User: The target is the cupin type-1 domain of Bacillus subtilis oxalate decarboxylase OxdC: FSFSDTHNRLEKGGYAREVTVRELPISENLASVNMRLKPGAIRELHWHKEAEWAYMIYGSARVTIVDEKGRSFIDDVGEGDLWYFPSGLPHSIQALEEGAEFLLVFDDGSFSENSTFQLTDWLAHTPKEVIAANFGVTKEEIS

The starting design is an 88-residue minibinder: QPFYKVKNRQGGNKYMDIAYKALDMFLLTVKGEGLKVTEEEIETLRSELEAAAKEAEKKDLSDEELFIIVIIMLLEARQELQEIARAQ

This is the structural model for those sequences.
Amino acid sequence: FSFSDTHNRLEKGGYAREVTVRELPISENLASVNMRLKPGAIRELHWHKEAEWAYMIYGSARVTIVDEKGRSFIDDVGEGDLWYFPSGLPHSIQALEEGAEFLLVFDDGSFSENSTFQLTDWLAHTPKEVIAANFGVTKEEIS
Amino acid sequence: QPFYKVKNRQGGNKYMDIAYKALDMFLLTVKGEGLKVTEEEIETLRSELEAAAKEAEKKDLSDEELFIIVIIMLLEARQELQEIARAQ
């Protein structure tokens, strides 16, 4: 997920379009994205420091989030619903049967994909011995 | 609760509906952050959002355009509340 062309995982199940704010007189303090997910497509588990406001334009999705105490929550958002992810909490979004198109607004105009932390990136930069211990597998199984 | 959701409310003017839902969400988020907002401030924001929704309707703005405008207004209001909280 990125404002540039770095949407590798999104390209498999949808696309994202940056919505610029240059025509709005006061909008230097936010970043916005129109995102479309094909039915069943997933915006993988990730987090970022920016809080996230969202509006479902079309379709529906199942969202997950983990709070600061490690408790997980799951809920569905449908057409016309708004939702909000607090700053820094890991979350994911999966489009349901109709697919989903939604607008995301981040409450810091300096938002970038560089400030987004994805689980797969974390695991890719974790020593394999640590990963193997956590999942009860051998280093060879995760190489 | 780790995230907030405001369900779509059917009927009525679409522009006003977006503005009111966004205000409801805003109030949930500021309450969740422990920021204080007076009833007078809420009514002022409501009036401003209603005016923005009416102007957006007059200009036939898209849902995206209206939502962005409304969030900008609400983020500015939150910044003011945060400045007041820091001054204490």

How does it sit on the target?

Reply: All structures and binding effects described here are predictions, not measurements. The binder's Y4 and V6 pair backbone to backbone with target Y84 and L82, while its F3 rests against target V63, I65, D75 and F85. On helix 1, M25 meets target W53, L82, W83 and Y84. On helix 3, F67, I68 and I71 cover a largely hydrophobic target surface including W53, Y55, L103 and V105. This design is the initial running best.

User: How would N8A+I68E+L75V change engagement with the target?

Reply: Predicted engagement stays about the same, so the start is kept. In the binder, A8 loses a hydrogen bond to target E79, E68 trades some packing for a salt bridge with target R22, and V75 touches target W53 instead of D107. Gains may offset losses.

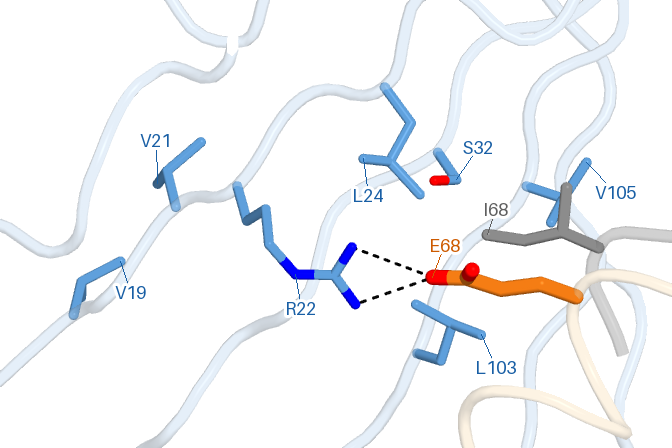
I68E is shown with the old side chain gray, the new one orange, and target residues including V21, R22 and L103 blue. The close-ups each come from a single predicted structure, whose polar contacts are dashed; a bond that most other predictions lack is treated as absent in the text.

User: With F3Y+Y4L, would the binder hold more firmly?

Reply: No, less firmly in the prediction, and the start remains. Binder Y3 leaves the hydrophobic patch that F3 filled, and P2 loses its packing, although L4 reaches target I65 and F73. The added hydroxyl may suit that patch poorly.

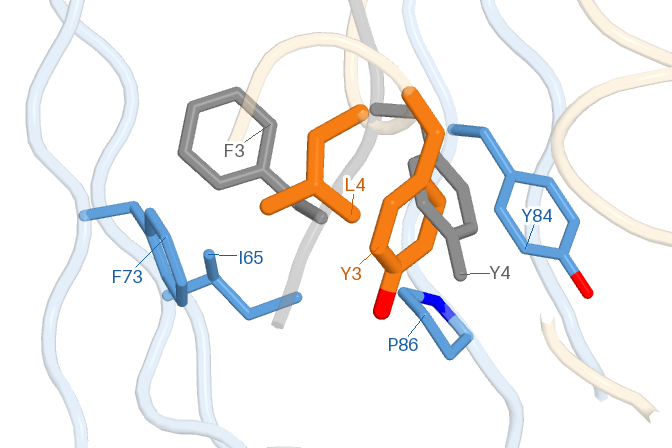
F3Y+Y4L appears near target I65, F73, Y84 and P86, with the old binder overlaid on the new pose.

User: Does N8H+E33Y strengthen binding?

Reply: No, predicted binding is similar, and neither is kept. Binder Y33, on helix 1, gains a hydrogen bond to target Y84, perhaps balancing the one H8 loses to target E79.

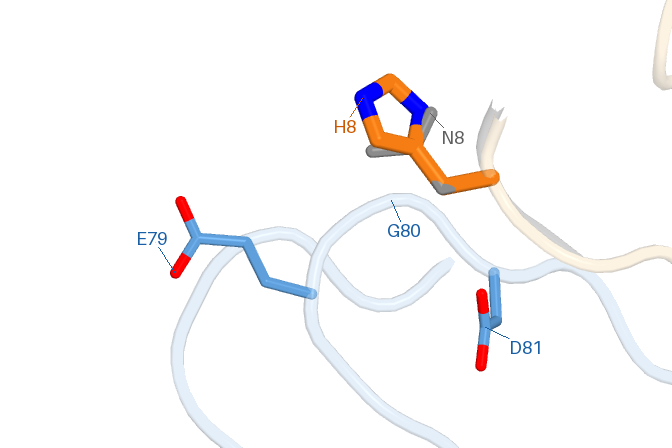
N8H lies beside target E79, G80 and D81.

User: What would K21A+I68R do to engagement?

Reply: Modelled engagement hardly changes, so the start stays. Binder A21 cannot hydrogen-bond to target G80 as lysine does, while the long R68 leaves its hydrophobic site to bond with the backbone of target E28 and L30.

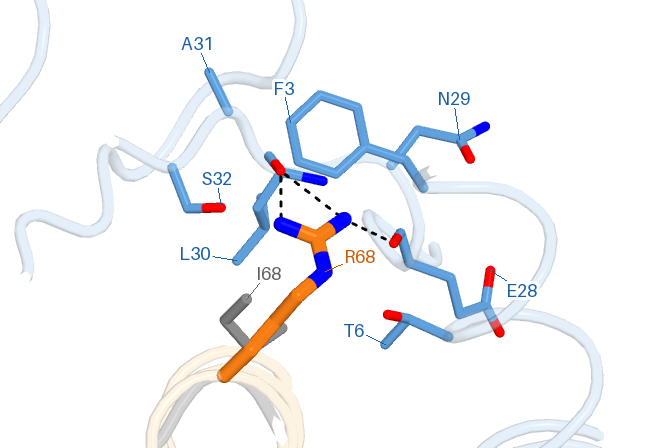
I68R appears near target E28, N29 and L30, with the old binder overlaid on the new pose.

User: Would N8A+T29V give a firmer hold?

Reply: Yes, the predicted hold is firmer, and this becomes the running best. Binder V29 replaces a hydroxyl with a methyl and touches target W53 as well as Y84, plausibly suiting those aromatic rings. Binder A8 retains its backbone bond to target D81, and binder R78 gains a salt bridge with target D107. Neither replacement is tested alone.

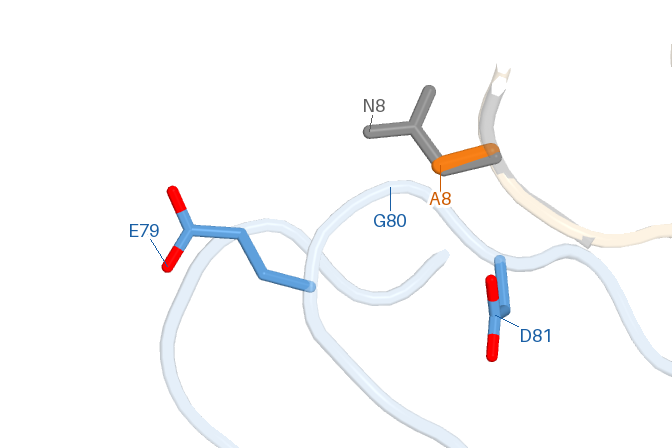
N8A lies beside target E79, G80 and D81.

User: Does adding K7R+I72E strengthen binding?

Reply: No, computed binding is about level, so both are dropped. Binder R7, like the lysine, only grazes target D81. On helix 3, E72 loses target I26 but keeps L30, suggesting that this position tolerates a polar residue.

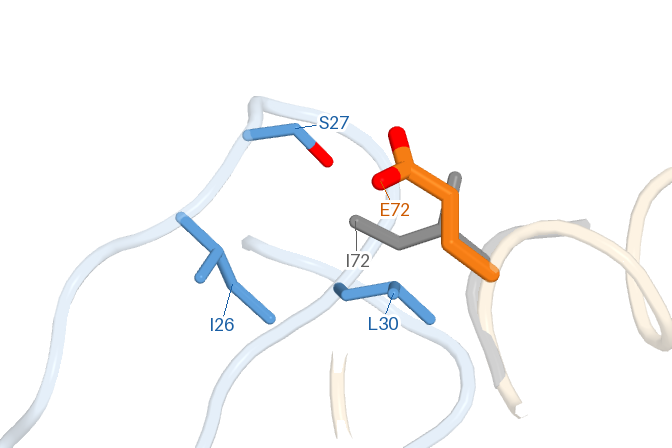
I72E is shown with target I26, S27 and L30.

User: How would A8N+D63E+I68E affect engagement?

Reply: Predicted engagement is much the same, and the running best stands. Binder N8 regains its bond to target E79, and binder E63 preserves the bond to target Y55. The binder's E68 pairs with target R22 but approaches target D5, whose like charge may cancel the benefit.

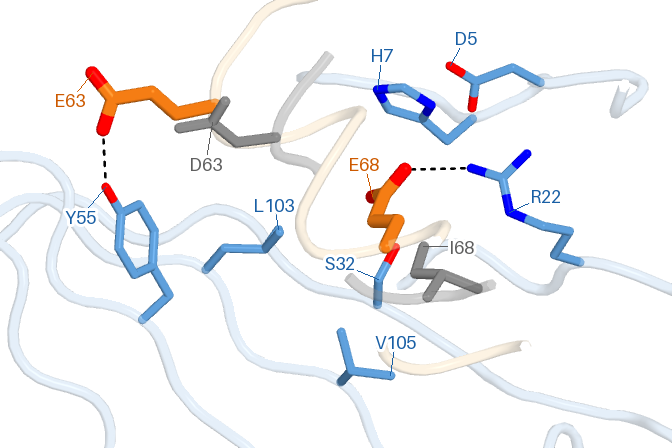
D63E+I68E is shown with target D5, H7, R22, S32 and Y55.

User: Would the binder hold more firmly with A8Y+V29F?

Reply: No, it is predicted to hold far less firmly, and the pair is discarded. Both positions keep their neighbours, so their own contacts do not explain the drop. Elsewhere, binder L75 loses target W53 and binder R78 loses target D107, so the added bulk may disturb the fit.

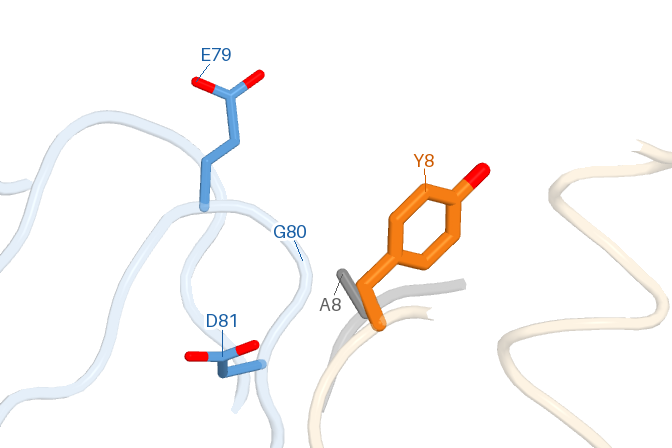
A8Y lies beside target E79, G80 and D81.

User: Does A8N+I68R make binding stronger?

Reply: No, expected binding stays about the same, and neither is kept. Binder N8 again bonds to target E79, while binder R68 exchanges packing against target L103 for a hydrogen bond to target S32.

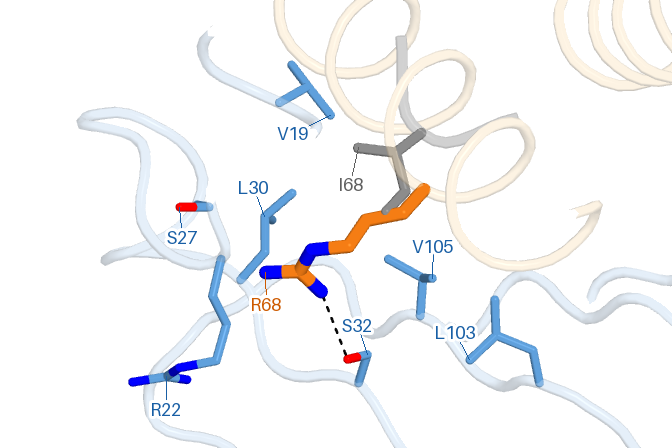
I68R is shown with target R22, S32 and L103.

User: How would M25L+I72E change engagement?

Reply: It strengthens predicted engagement and becomes the running best. Binder L25 keeps methionine's four target neighbours, E72 touches target S27 instead of I26, and binder F26 reaches target W53. The less flexible leucine may fit this hydrophobic site better, since I72E makes little difference alongside K7R, but that is an inference.

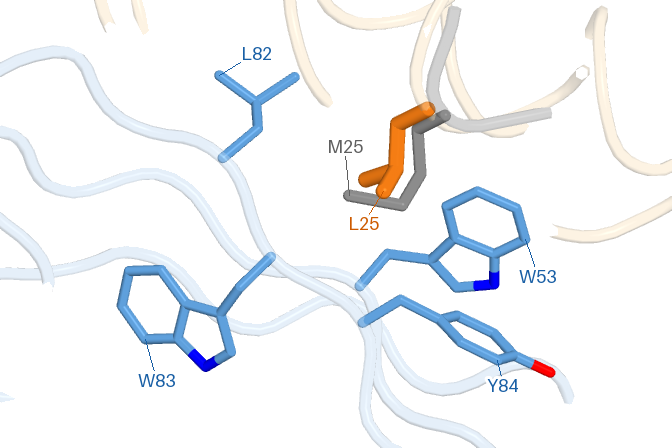
M25L sits among target W53, L82, W83 and Y84.

User: Would D63P+L75V tighten the hold?

Reply: No, the modelled hold is about as firm, and the running best stays. Binder P63 still rests against target Y55 without the hydrogen bond, which therefore seems dispensable. The shorter V75 loses target W53.

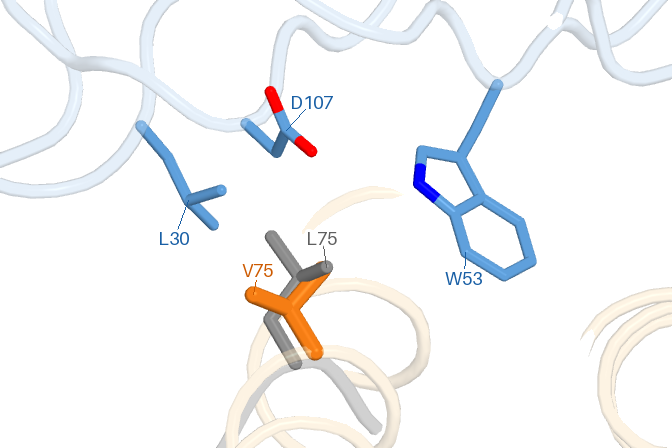
L75V is shown with target L30, W53 and D107.

User: Does Q1P+D60G strengthen binding?

Reply: No, predicted binding barely moves, and both are dropped. Neither binder loop position has a steady target contact before or after.

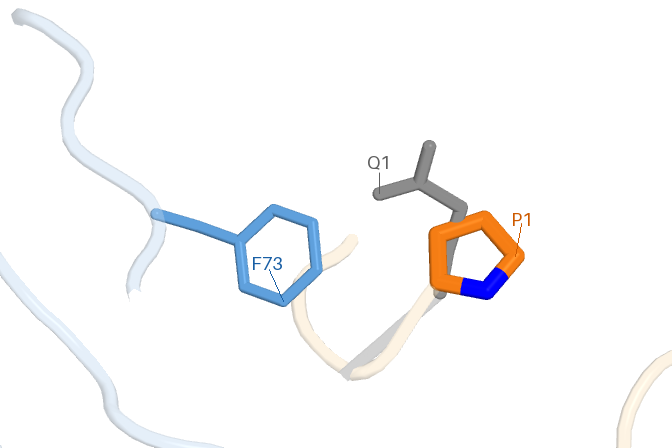
Q1P is shown with target F73.

User: What does K21D+E72S+R78L do to engagement?

Reply: It slightly strengthens predicted engagement, making a new running best. Binder D21 loses the bond to target G80 but still touches L82, binder S72 only grazes target L30, and binder L78 gives up the salt bridge with target D107. These losses leave the gain unexplained.

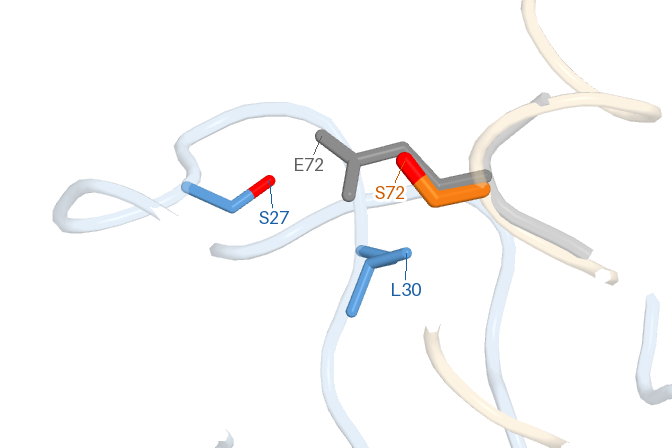
E72S is shown with target S27 and L30.

User: With F3L+Y4D+I69S, would the hold be firmer?

Reply: No, it is computed to be about as firm, so none is kept. Binder L3 fills the same patch as phenylalanine, and D4 retains the bond to target Y84, which runs through the backbone. Binder S69 loses packing against target V21.

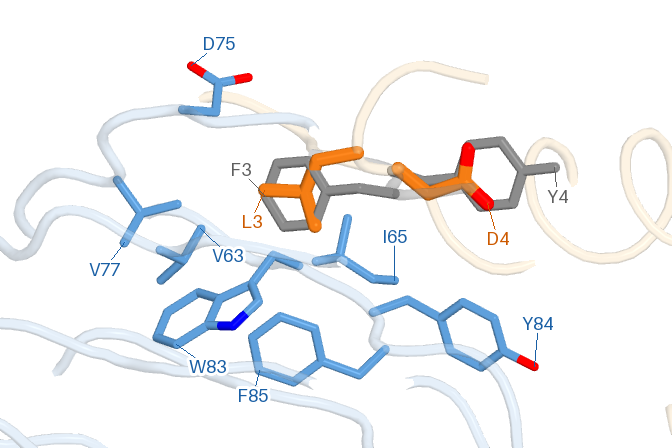
F3L+Y4D is shown with target V63, W83, Y84 and F85.

User: Does F3L+I68E strengthen binding?

Reply: No, predicted binding gets slightly weaker, and the running best stays. Binder L3 remains on its patch, but the pose shifts and E68 loses isoleucine's contacts with target V19, V21, S32 and L103. Each replacement appears in neutral variants, so the cost seems to depend on context.

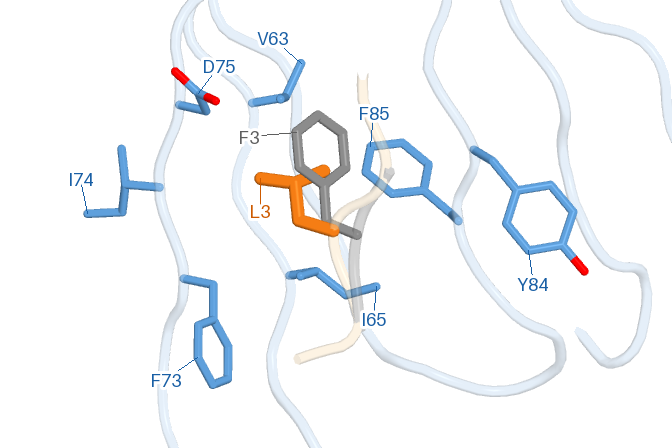
F3L sits among target V63, I65, F73 and F85.

User: How would K14W+I71M alter engagement?

Reply: Modelled engagement is essentially unchanged, and neither is kept. Binder W14, on helix 1, finds no steady contact, while M71 stays hydrophobic and covers target W53 and V105 as isoleucine does.

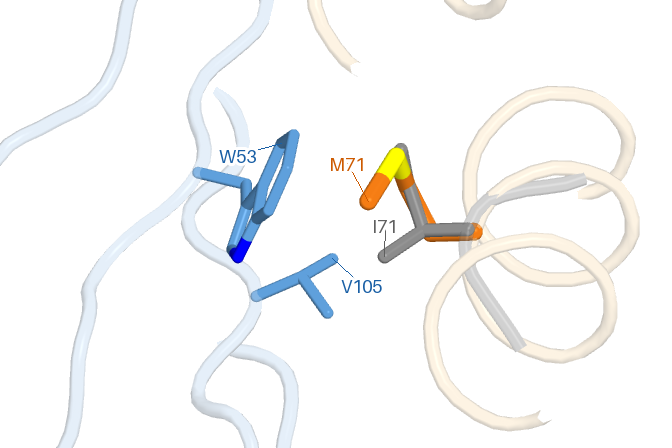
I71M is shown with target W53 and V105.

User: Would Y4M+K14L+D63I give a firmer grip?

Reply: No, the predicted grip is similar, and the running best stands. Binder M4 keeps the backbone pairing with target Y84. Binder L14 only brushes target Y55, which binder I63 touches without aspartate's hydrogen bond.

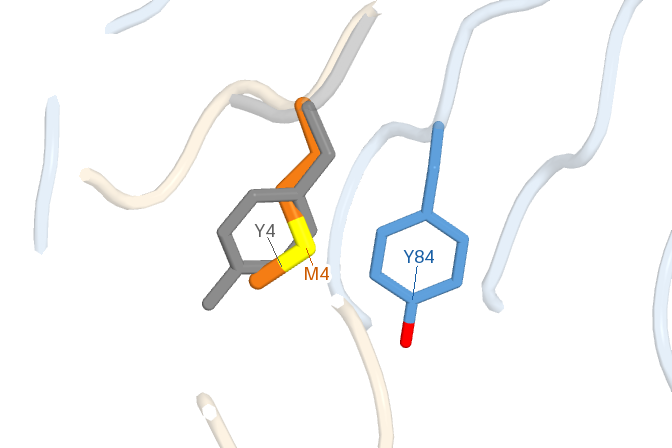
Y4M lies beside target Y84.

User: Does F3N+V6N+A8N strengthen binding?

Reply: No, predicted binding is far weaker, and the variant is discarded. Binder N6 and N8 keep their backbone bonds, but N3 leaves target V63, W83 and F85, and binder P2 loses its packing. Losing a hydrophobic anchor is a likely cause, though asparagine may also suit the strand less than valine.

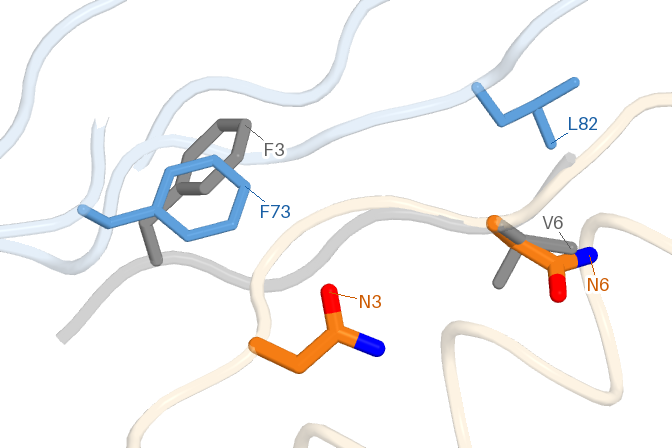
F3N+V6N appears near target F73 and L82, with the old binder overlaid on the new pose.

User: How would F3I+I69N change engagement?

Reply: Predicted engagement stays about the same, and neither is kept. Binder I3 holds target V63 and D75 while trading W83 and F85 for I65 and F73, apparently remaining an adequate anchor. Binder N69 touches target L24 instead of V21.

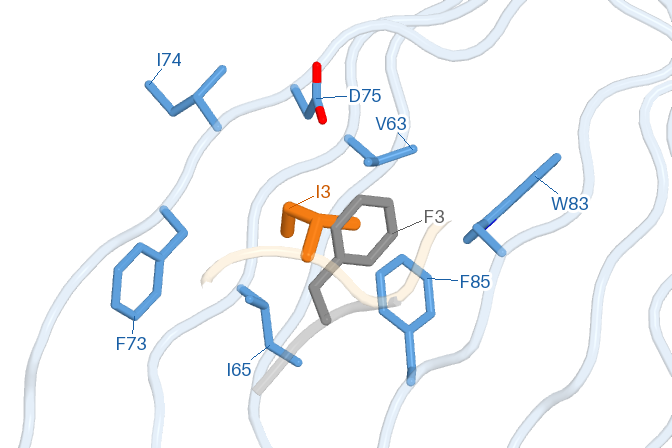
F3I is shown with target V63, I65, F73 and D75.

User: Which design ranks highest overall?

Reply: The one carrying N8A+K21D+M25L+T29V+I72S+R78L. It is predicted to bind far better than the start, with a confidently modelled interface.

Its sequence is: QPFYKVKARQGGNKYMDIAYDALDLFLLVVKGEGLKVTEEEIETLRSELEAAAKEAEKKDLSDEELFIIVISMLLEALQELQEIARAQ

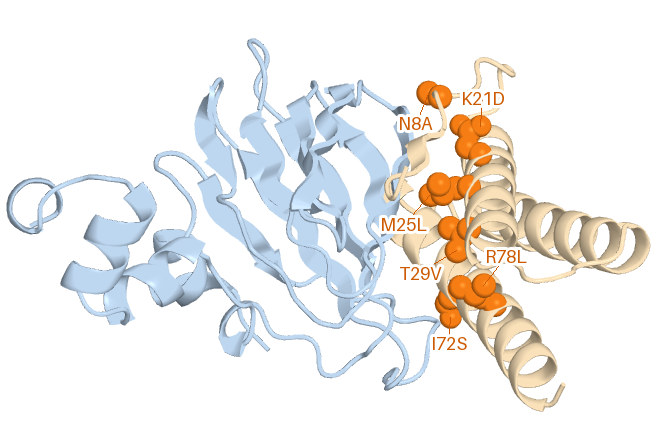
The final complex shows the target in pale blue and the binder in pale orange, with side chains that differ from the start as orange spheres.

User: What does this target want from a binder?

Reply: The predictions favor hydrophobic cover over target W53, L82, Y84 and V105, supplied by binder L25 and V29 with F67 (never varied) and I71 or M71. They also favor a hydrophobic anchor at binder position 3, where phenylalanine, leucine or isoleucine fits, followed by backbone pairing through positions 4 and 6.

Binder positions 63, 69 and 72 are permissive. Isoleucine is the safer choice at 68, where variants with charged residues bring no predicted gain. The combinations to avoid put tyrosine or asparagine at binder position 3, or large aromatics at both 8 and 29, though none of those replacements is tested alone.